Mutating a minibinder against a bacterial polyketide cyclase

The target is a bacterial polyketide cyclase: MKEYKASTTIRASPEKIWTILIDGASWPQWDPSCEKIEGRIAPGEKLKAFTKLSPGRAFPVKVSEFVPHQKMTWTGGMPLGLFKGVRTFTLTPRGDQVEFTLHEVFSGPMLALIGGSIPDMSDAFQKFVEGLKRRAET

The starting binder, which is the first reference: SIFERELAQVLARINAEIRRLDEQVPDPVRRRALNIKLYGLTQGIQITFLAAMEKKAKSLGVSPAEIARGKRLARRGFKGILAKIRRRIQ

Here is the predicted structure of the unmutated complex.
Amino acid sequence: MKEYKASTTIRASPEKIWTILIDGASWPQWDPSCEKIEGRIAPGEKLKAFTKLSPGRAFPVKVSEFVPHQKMTWTGGMPLGLFKGVRTFTLTPRGDQVEFTLHEVFSGPMLALIGGSIPDMSDAFQKFVEGLKRRAET
Amino acid sequence: SIFERELAQVLARINAEIRRLDEQVPDPVRRRALNIKLYGLTQGIQITFLAAMEKKAKSLGVSPAEIARGKRLARRGFKGILAKIRRRIQ
């Protein structure tokens, strides 16, 4: 198992933060690692994420959980659970602020073989949550 | 060896899917169609496994002779599981 996680506290409503998160077309304006998102960020939809960490490569994911203003989950990988990436976006009210958490877990038997090709996403995840915070608080 | 452990885990997941289809898809027409799909997916998994294991073995300094032995072992394992799926297609 391999994990990446970043959190920040955002002075904005959960509804405002959510609106920014589901607007995939605008992600490159505030997430420095995002090249683009293809597809609609909506329940059960299939998306293609393009990251500057792996230029020219599409990462197909499915929106597997979608609870407006609270949580969404993206799932991708290889079939049969041989390699799986689960990315979770969570908004937790904390008084007059919101705690936003970005969490990703990689698992499956092929992880031992290809896990060394997964870039260290720690910096990119920190920049993601910081970019979202700046966008939402503006 | 590292090849044997990883191979066993991958083959175990494919075997579990074969068993799931046997147990949970009672319609023989649908079950055959799903086994055809699993056969193609398993061929792709074999290609990916061999390439990834060779790359990792080279990065760890494993000898070409040991890499060749590991690839032969993996090919035998996939040949067996592909035959198992093929019997369900026929």

All structures and effects here come from a model's predictions, and none from an experiment.

What happens when binder Glu6 goes to Phe and Arg13 to Gln, both in helix 1? The pair is predicted to be neutral, so the reference stands. Phe6 lies against target Ala112 and Leu113, as Glu6 does. Gln13 still touches target Leu82 but gives up Pro109 and the arginine's hydrogen bonds to the Leu80 and Gly81 backbone. Binder Lys55 gains a hydrogen bond to target Ser117, so gains and losses may cancel.

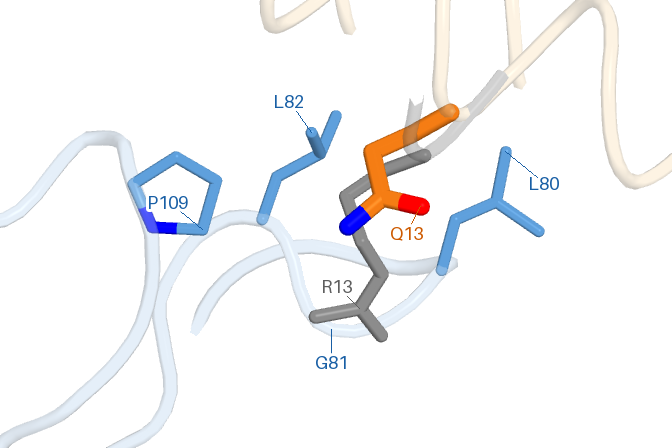
Binder Arg13 (gray) to Gln (orange), with target Leu80, Gly81, Leu82 and Pro109 in blue. The close-ups each come from a single predicted structure, whose polar contacts are dashed; the text goes by what most predictions agree on, which may be fewer bonds.

How does the binder fare with Phe49 to Tyr and Ala52 to Trp in helix 2? The calculation favors this variant, which becomes the reference. Tyr49 keeps the phenylalanine's partners, target Met110 and Leu113. Where the small Ala52 meets only target Leu113, Trp52 reaches Arg57, Met110, Ile114 and Ser117. Covering more of this largely nonpolar surface plausibly helps, though neither mutation is tested alone.

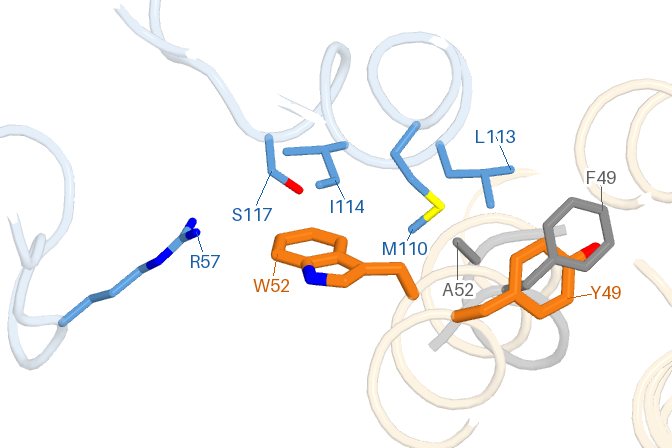
Binder Ala52 to Trp and Phe49 to Tyr, with target Arg57, Met110, Leu113, Ile114 and Ser117.

What follows from Leu41 to Gln and Trp52 to Tyr in the same binder helix? Together they are predicted to be beneficial, and both are carried forward. Gln41 rests on target Pro79, as the leucine does. Tyr52 keeps target Ile114, exchanges Met110 and Ser117 for Leu113, and hydrogen bonds to Arg57, while binder Lys55 bonds to target Ser117. A ring tipped with a hydroxyl may suit this border between nonpolar and charged residues, but Gln41 could also contribute.

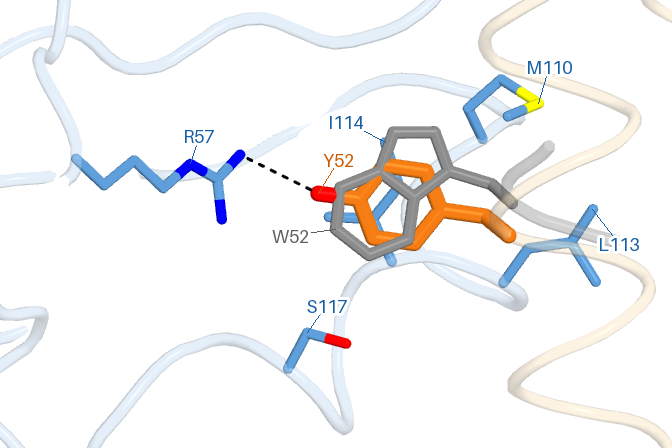
Binder Trp52 to Tyr, with target Arg57, Met110, Leu113, Ile114 and Ser117.

Does binder Met53 to Phe, in helix 2, make a difference? It is predicted to be neutral and is not kept. Either side chain only grazes target Leu113, so the ring probably has little surface to bury.

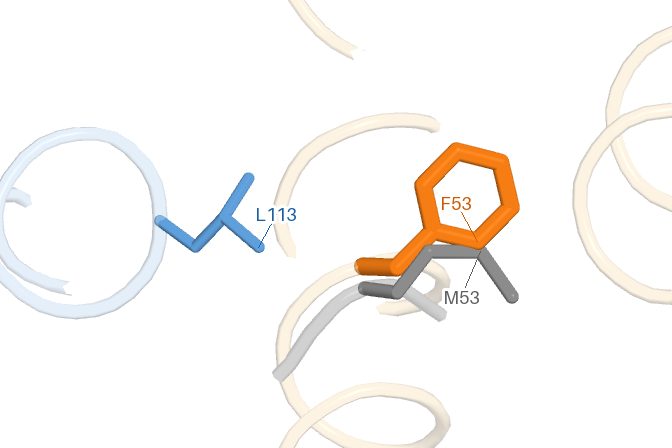
Binder Met53 to Phe beside target Leu113.

What if binder Arg13 goes to Val and Tyr52 to Arg? The variant is disfavored by the calculation and set aside. The binder sits differently, with Val13 against target Met78 and Met110. Arg52 leaves the tyrosine's partners and hydrogen bonds to the backbone of target Leu80 and Gly81, taking over the role of binder Arg13. This suggests that the loop is an attractive site for arginine.

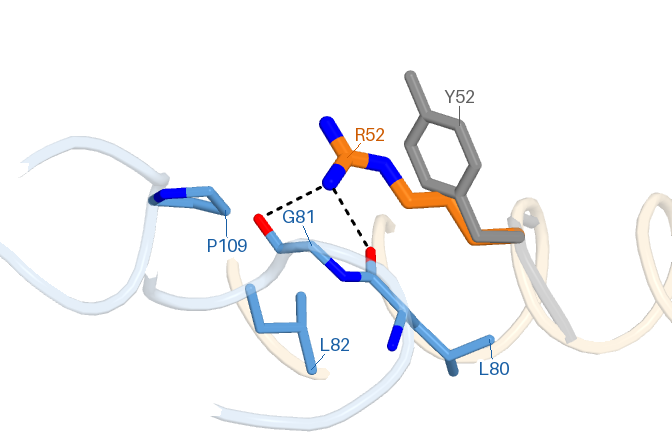
Binder Tyr52 to Arg near target Leu80 and Gly81, with the old binder laid onto the new pose.

How do binder Arg13 to Tyr and Thr48 to Ile work out together? They are predicted to be strongly deleterious. The model cannot place this binder reliably, so its new contacts are unknown. In the reference, Arg13 holds the target loop at Leu80 and Gly81 and binder Thr48 touches target Met78, and disturbing either could be responsible.

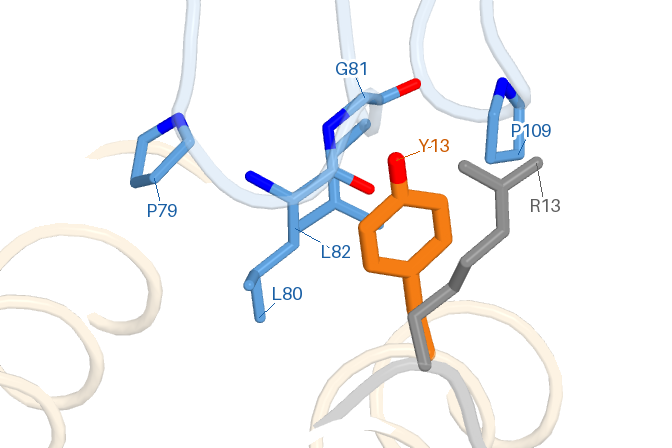
Binder Arg13 to Tyr, laid onto the reference pose, near target Leu80, Gly81 and Leu82.

What is the effect of binder Glu6 to Tyr? The calculation disfavors it. Tyr6 meets the same target residues as the glutamate, Ala112 and Leu113, so the larger ring finds no new partner. The contacts alone do not explain the decline.

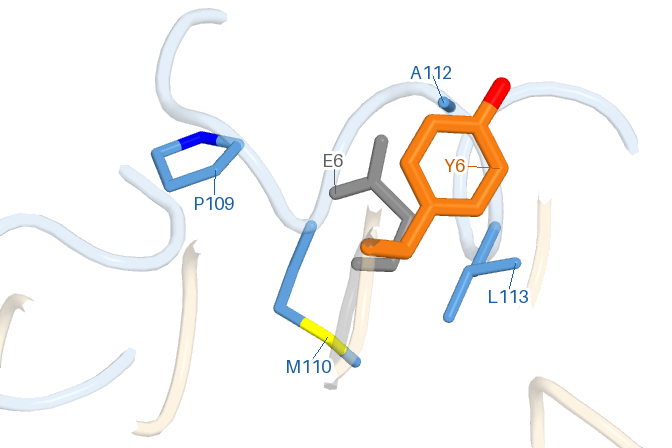
Binder Glu6 to Tyr, with target Pro109, Met110, Ala112 and Leu113.

And binder Ile2 to Tyr, at the start of helix 1? This is predicted to be neutral, and Ile2 stays. The isoleucine just brushes target Ala112 and the tyrosine makes no consistent contact, so little seems to be at stake.

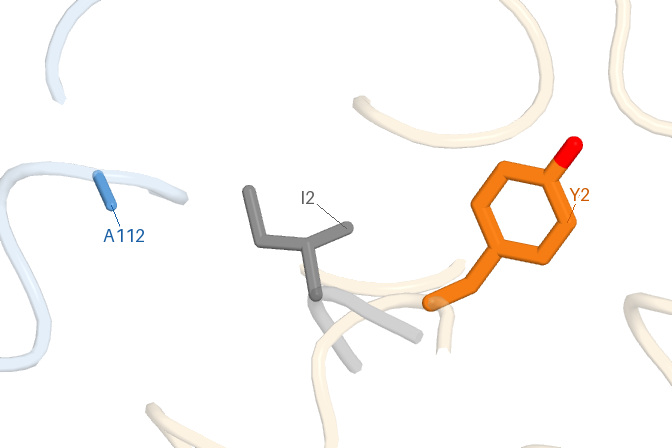
Binder Ile2 to Tyr, with target Ala112.

What does binder Arg13 to Met do on its own? It is strongly disfavored by the calculation, which finds no dependable arrangement of the complex. Methionine is long and flexible like arginine, but its side chain cannot donate hydrogen bonds. Losing those to the backbone of target Leu80 and Gly81 is a likely cause.

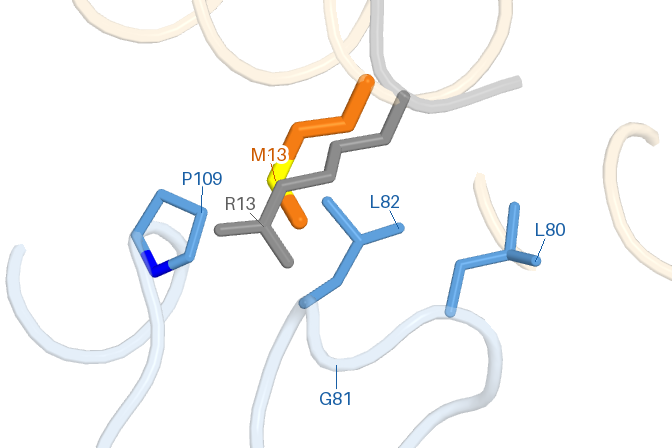
Binder Arg13 to Met, with target Leu80, Gly81, Leu82 and Pro109.

How about binder Glu17 to Leu, a turn farther along helix 1? The mutation is predicted to be strongly deleterious, and the binder's placement becomes uncertain. Glu17 lies against target Leu80, which might seem a good neighbor for leucine, so that contact does not explain the result. The glutamate could help orient binder Arg13 through its charge, but this is conjecture.

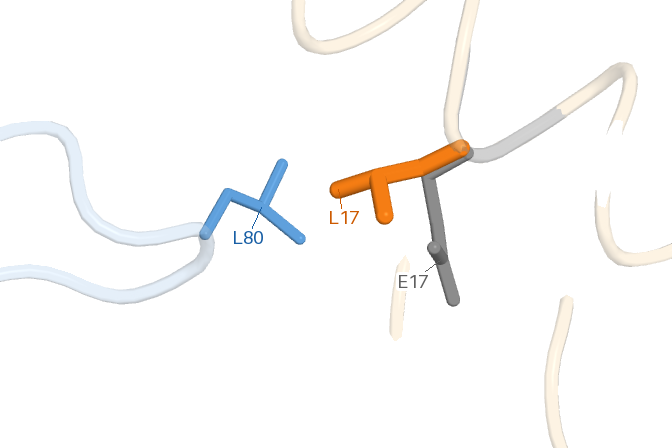
Binder Glu17 to Leu, laid onto the reference pose, beside target Leu80.

What comes of binder Arg13 to Phe with Ile45 to Trp? The calculation disfavors the pair heavily and yields no trustworthy binding geometry. In the reference, Ile45 of helix 2 nestles among target Met78, Pro79 and Leu82. Tryptophan may crowd that loop, and phenylalanine cannot reproduce the arginine's hydrogen bonds to it, but the two effects cannot be separated.

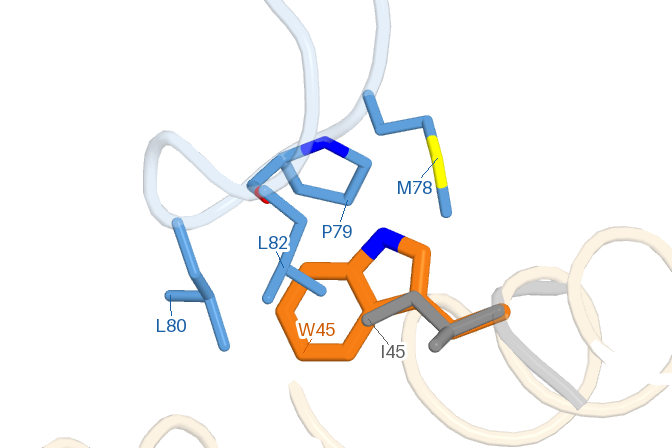
Binder Ile45 to Trp, laid onto the reference pose, with target Met78, Pro79, Leu80 and Leu82.

What is the effect of binder Glu6 to Thr? It is predicted to be beneficial, and this variant becomes the reference. Thr6 keeps target Leu113 and touches Met110 in place of Ala112. A short, uncharged side chain may fit this nonpolar stretch of target helix better than either the charged glutamate or the bulky tyrosine.

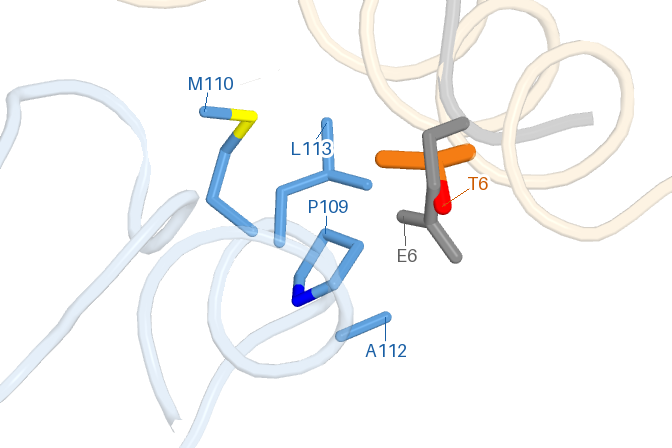
Binder Glu6 to Thr, with target Pro109, Met110, Ala112 and Leu113.

How does the binder respond to Thr48 to Phe in helix 2? The change is disfavored by the calculation. Thr48 sits against target Met78, whereas Phe48 only skims Met78 and Met110, and binder Tyr52 loses its contact with target Leu113. The ring seems to disturb the neighboring packing without settling in itself.

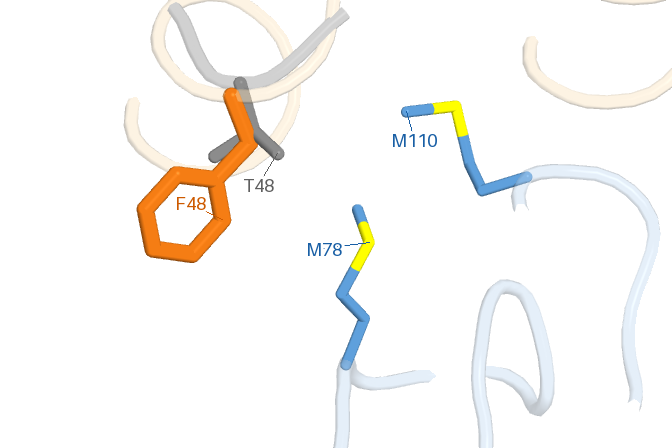
Binder Thr48 to Phe, with target Met78 and Met110.

Where does binder Met53 to Leu leave the design? The prediction is neutral, and the reference is unchanged. Like methionine and phenylalanine, leucine scarcely reaches target Leu113, which fits a position on the fringe of the interface.

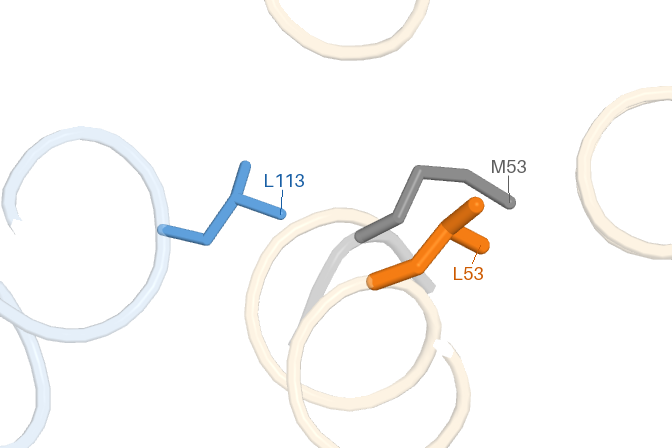
Binder Met53 to Leu beside target Leu113.

What happens with binder Arg13 to Tyr alone? It is predicted to be strongly deleterious. The binder shifts to another orientation, in which Tyr13 touches target Met78 and Ile114 and hydrogen bonds to Ser117. These contacts apparently cannot replace the arginine's hold on target Leu80 and Gly81. The earlier pairing with binder Thr48 to Ile therefore says little about that isoleucine.

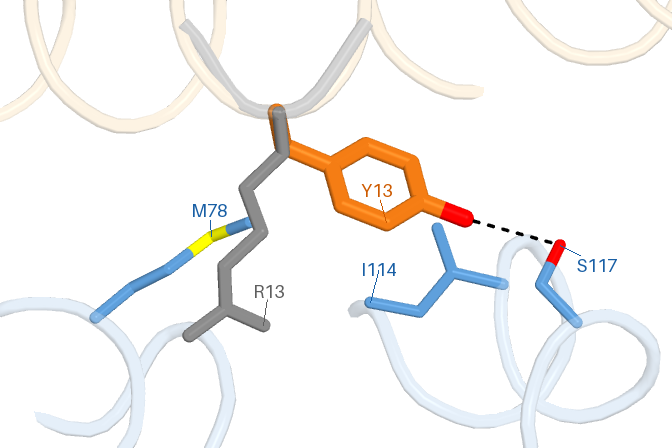
Binder Arg13 to Tyr near target Met78, Ile114 and Ser117, with the old binder laid onto the new pose.

What do binder Thr6 to Arg and Lys56 to Phe do in combination? The calculation disfavors them. Arg6 keeps target Leu113 but trades Met110 for Ala112, and binder Phe56 in helix 2 meets target Leu113 just as the lysine does. Elsewhere, binder Tyr52 gains target Ser117 and binder Ile2 loses target Ala112. A long, charged residue at position 6 may undo the advantage of threonine, although Phe56 could share the blame.

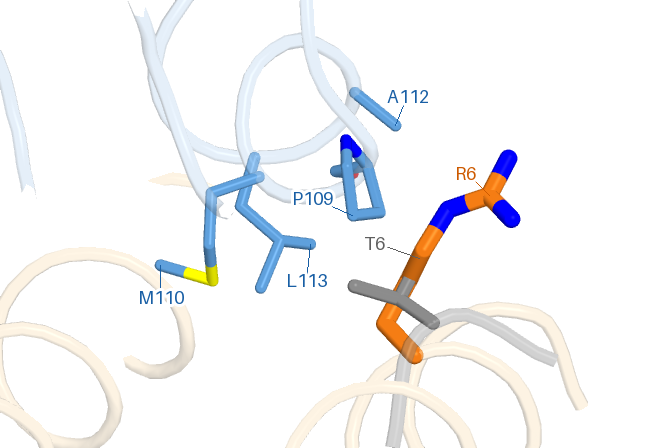
Binder Thr6 to Arg, with target Pro109, Met110, Ala112 and Leu113.

How does a variant with binder Arg13 to Leu and Met53 to Ile compare? It is strongly disfavored by the calculation. Leu13 preserves the packing against target Leu82 and Pro109 but lacks the backbone hydrogen bonds, and binder Ile53 has no lasting contact with the target. Since other changes at position 53 are neutral, the missing bonds are the likelier cause.

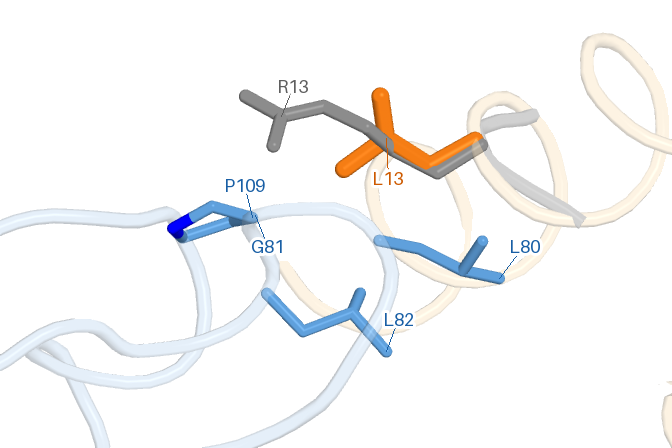
Binder Arg13 to Leu, with target Leu80, Gly81, Leu82 and Pro109.

What about binder Ile14 to Val in helix 1? It is predicted to be neutral, so Ile14 remains. Valine is one carbon smaller yet still reaches target Leu80, which suggests that either branched side chain is enough.

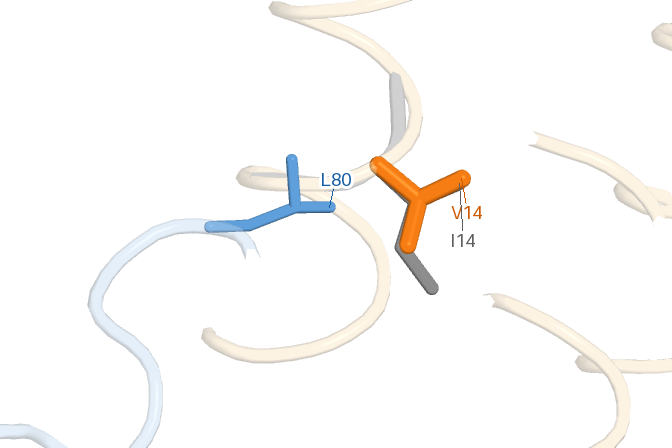
Binder Ile14 to Val beside target Leu80.

What results from binder Val10 to Met and Ile14 to Tyr, both in helix 1? The pair is predicted to be deleterious. Met10 adds target Pro109 to the valine's partners, Leu82 and Met110, and binder Tyr14 adds target Leu82 to Leu80. On helix 2, however, binder Tyr49 loses target Met110 and binder Tyr52 loses target Leu113. Extra bulk on one helix may ease the other away from the surface.

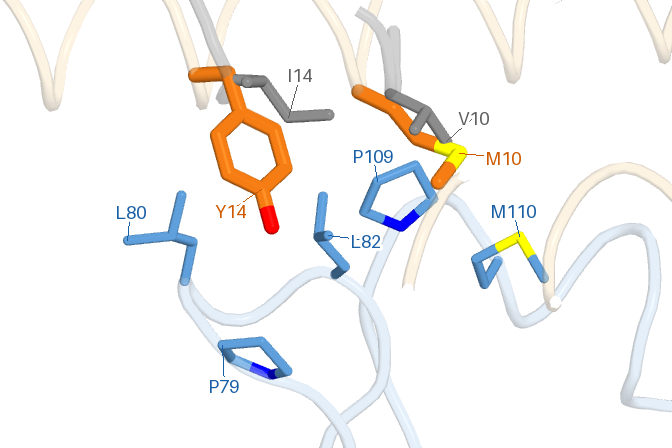
Binder Val10 to Met and Ile14 to Tyr, with target Pro79, Leu80, Leu82, Pro109 and Met110.

The best design overall carries Glu6 to Thr, Leu41 to Gln, Phe49 to Tyr and Ala52 to Tyr. The calculation favors it over the start by a wide margin and models its interface with confidence.

Its sequence is: SIFERTLAQVLARINAEIRRLDEQVPDPVRRRALNIKLYGQTQGIQITYLAYMEKKAKSLGVSPAEIARGKRLARRGFKGILAKIRRRIQ

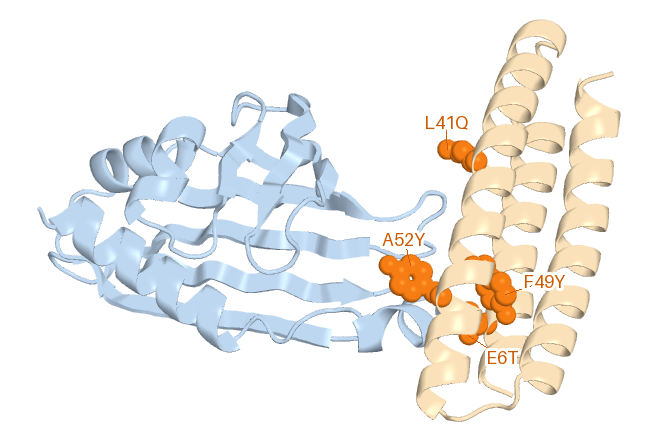
The final complex, with the target in pale blue, the binder in pale orange and the side chains that differ from the start as orange spheres.

Against this target, the predictions favor a binder that grips the loop from Met78 to Leu82 and covers the helical patch from Pro109 to Ser117. At the loop they favor binder Arg13, which hydrogen bonds to the backbone of target Leu80 and Gly81, and binder Glu17, where leucine is very costly. Every variant with a nonpolar or aromatic residue at position 13 is disfavored, and only the polar glutamine, tried alongside Phe6 in the starting design, comes out neutral. Binder Val10, Ile or Val at 14, Gln41, Ile45 and Thr48 supply the surrounding packing.

At the helical patch, the predictions favor a small, uncharged Thr6 on the binder, along with Tyr49 and Tyr52, which together cover target Met110, Leu113 and Ile114. Binder Lys55 hydrogen bonds to target Ser117, while the bond from binder Tyr52 to target Arg57 is absent from the final model. Binder positions 2 and 53 appear indifferent to the single changes tried. The predictions argue against making positions 13 or 17 hydrophobic, and against adding bulk at 6, at 48, or at 10 and 14 together.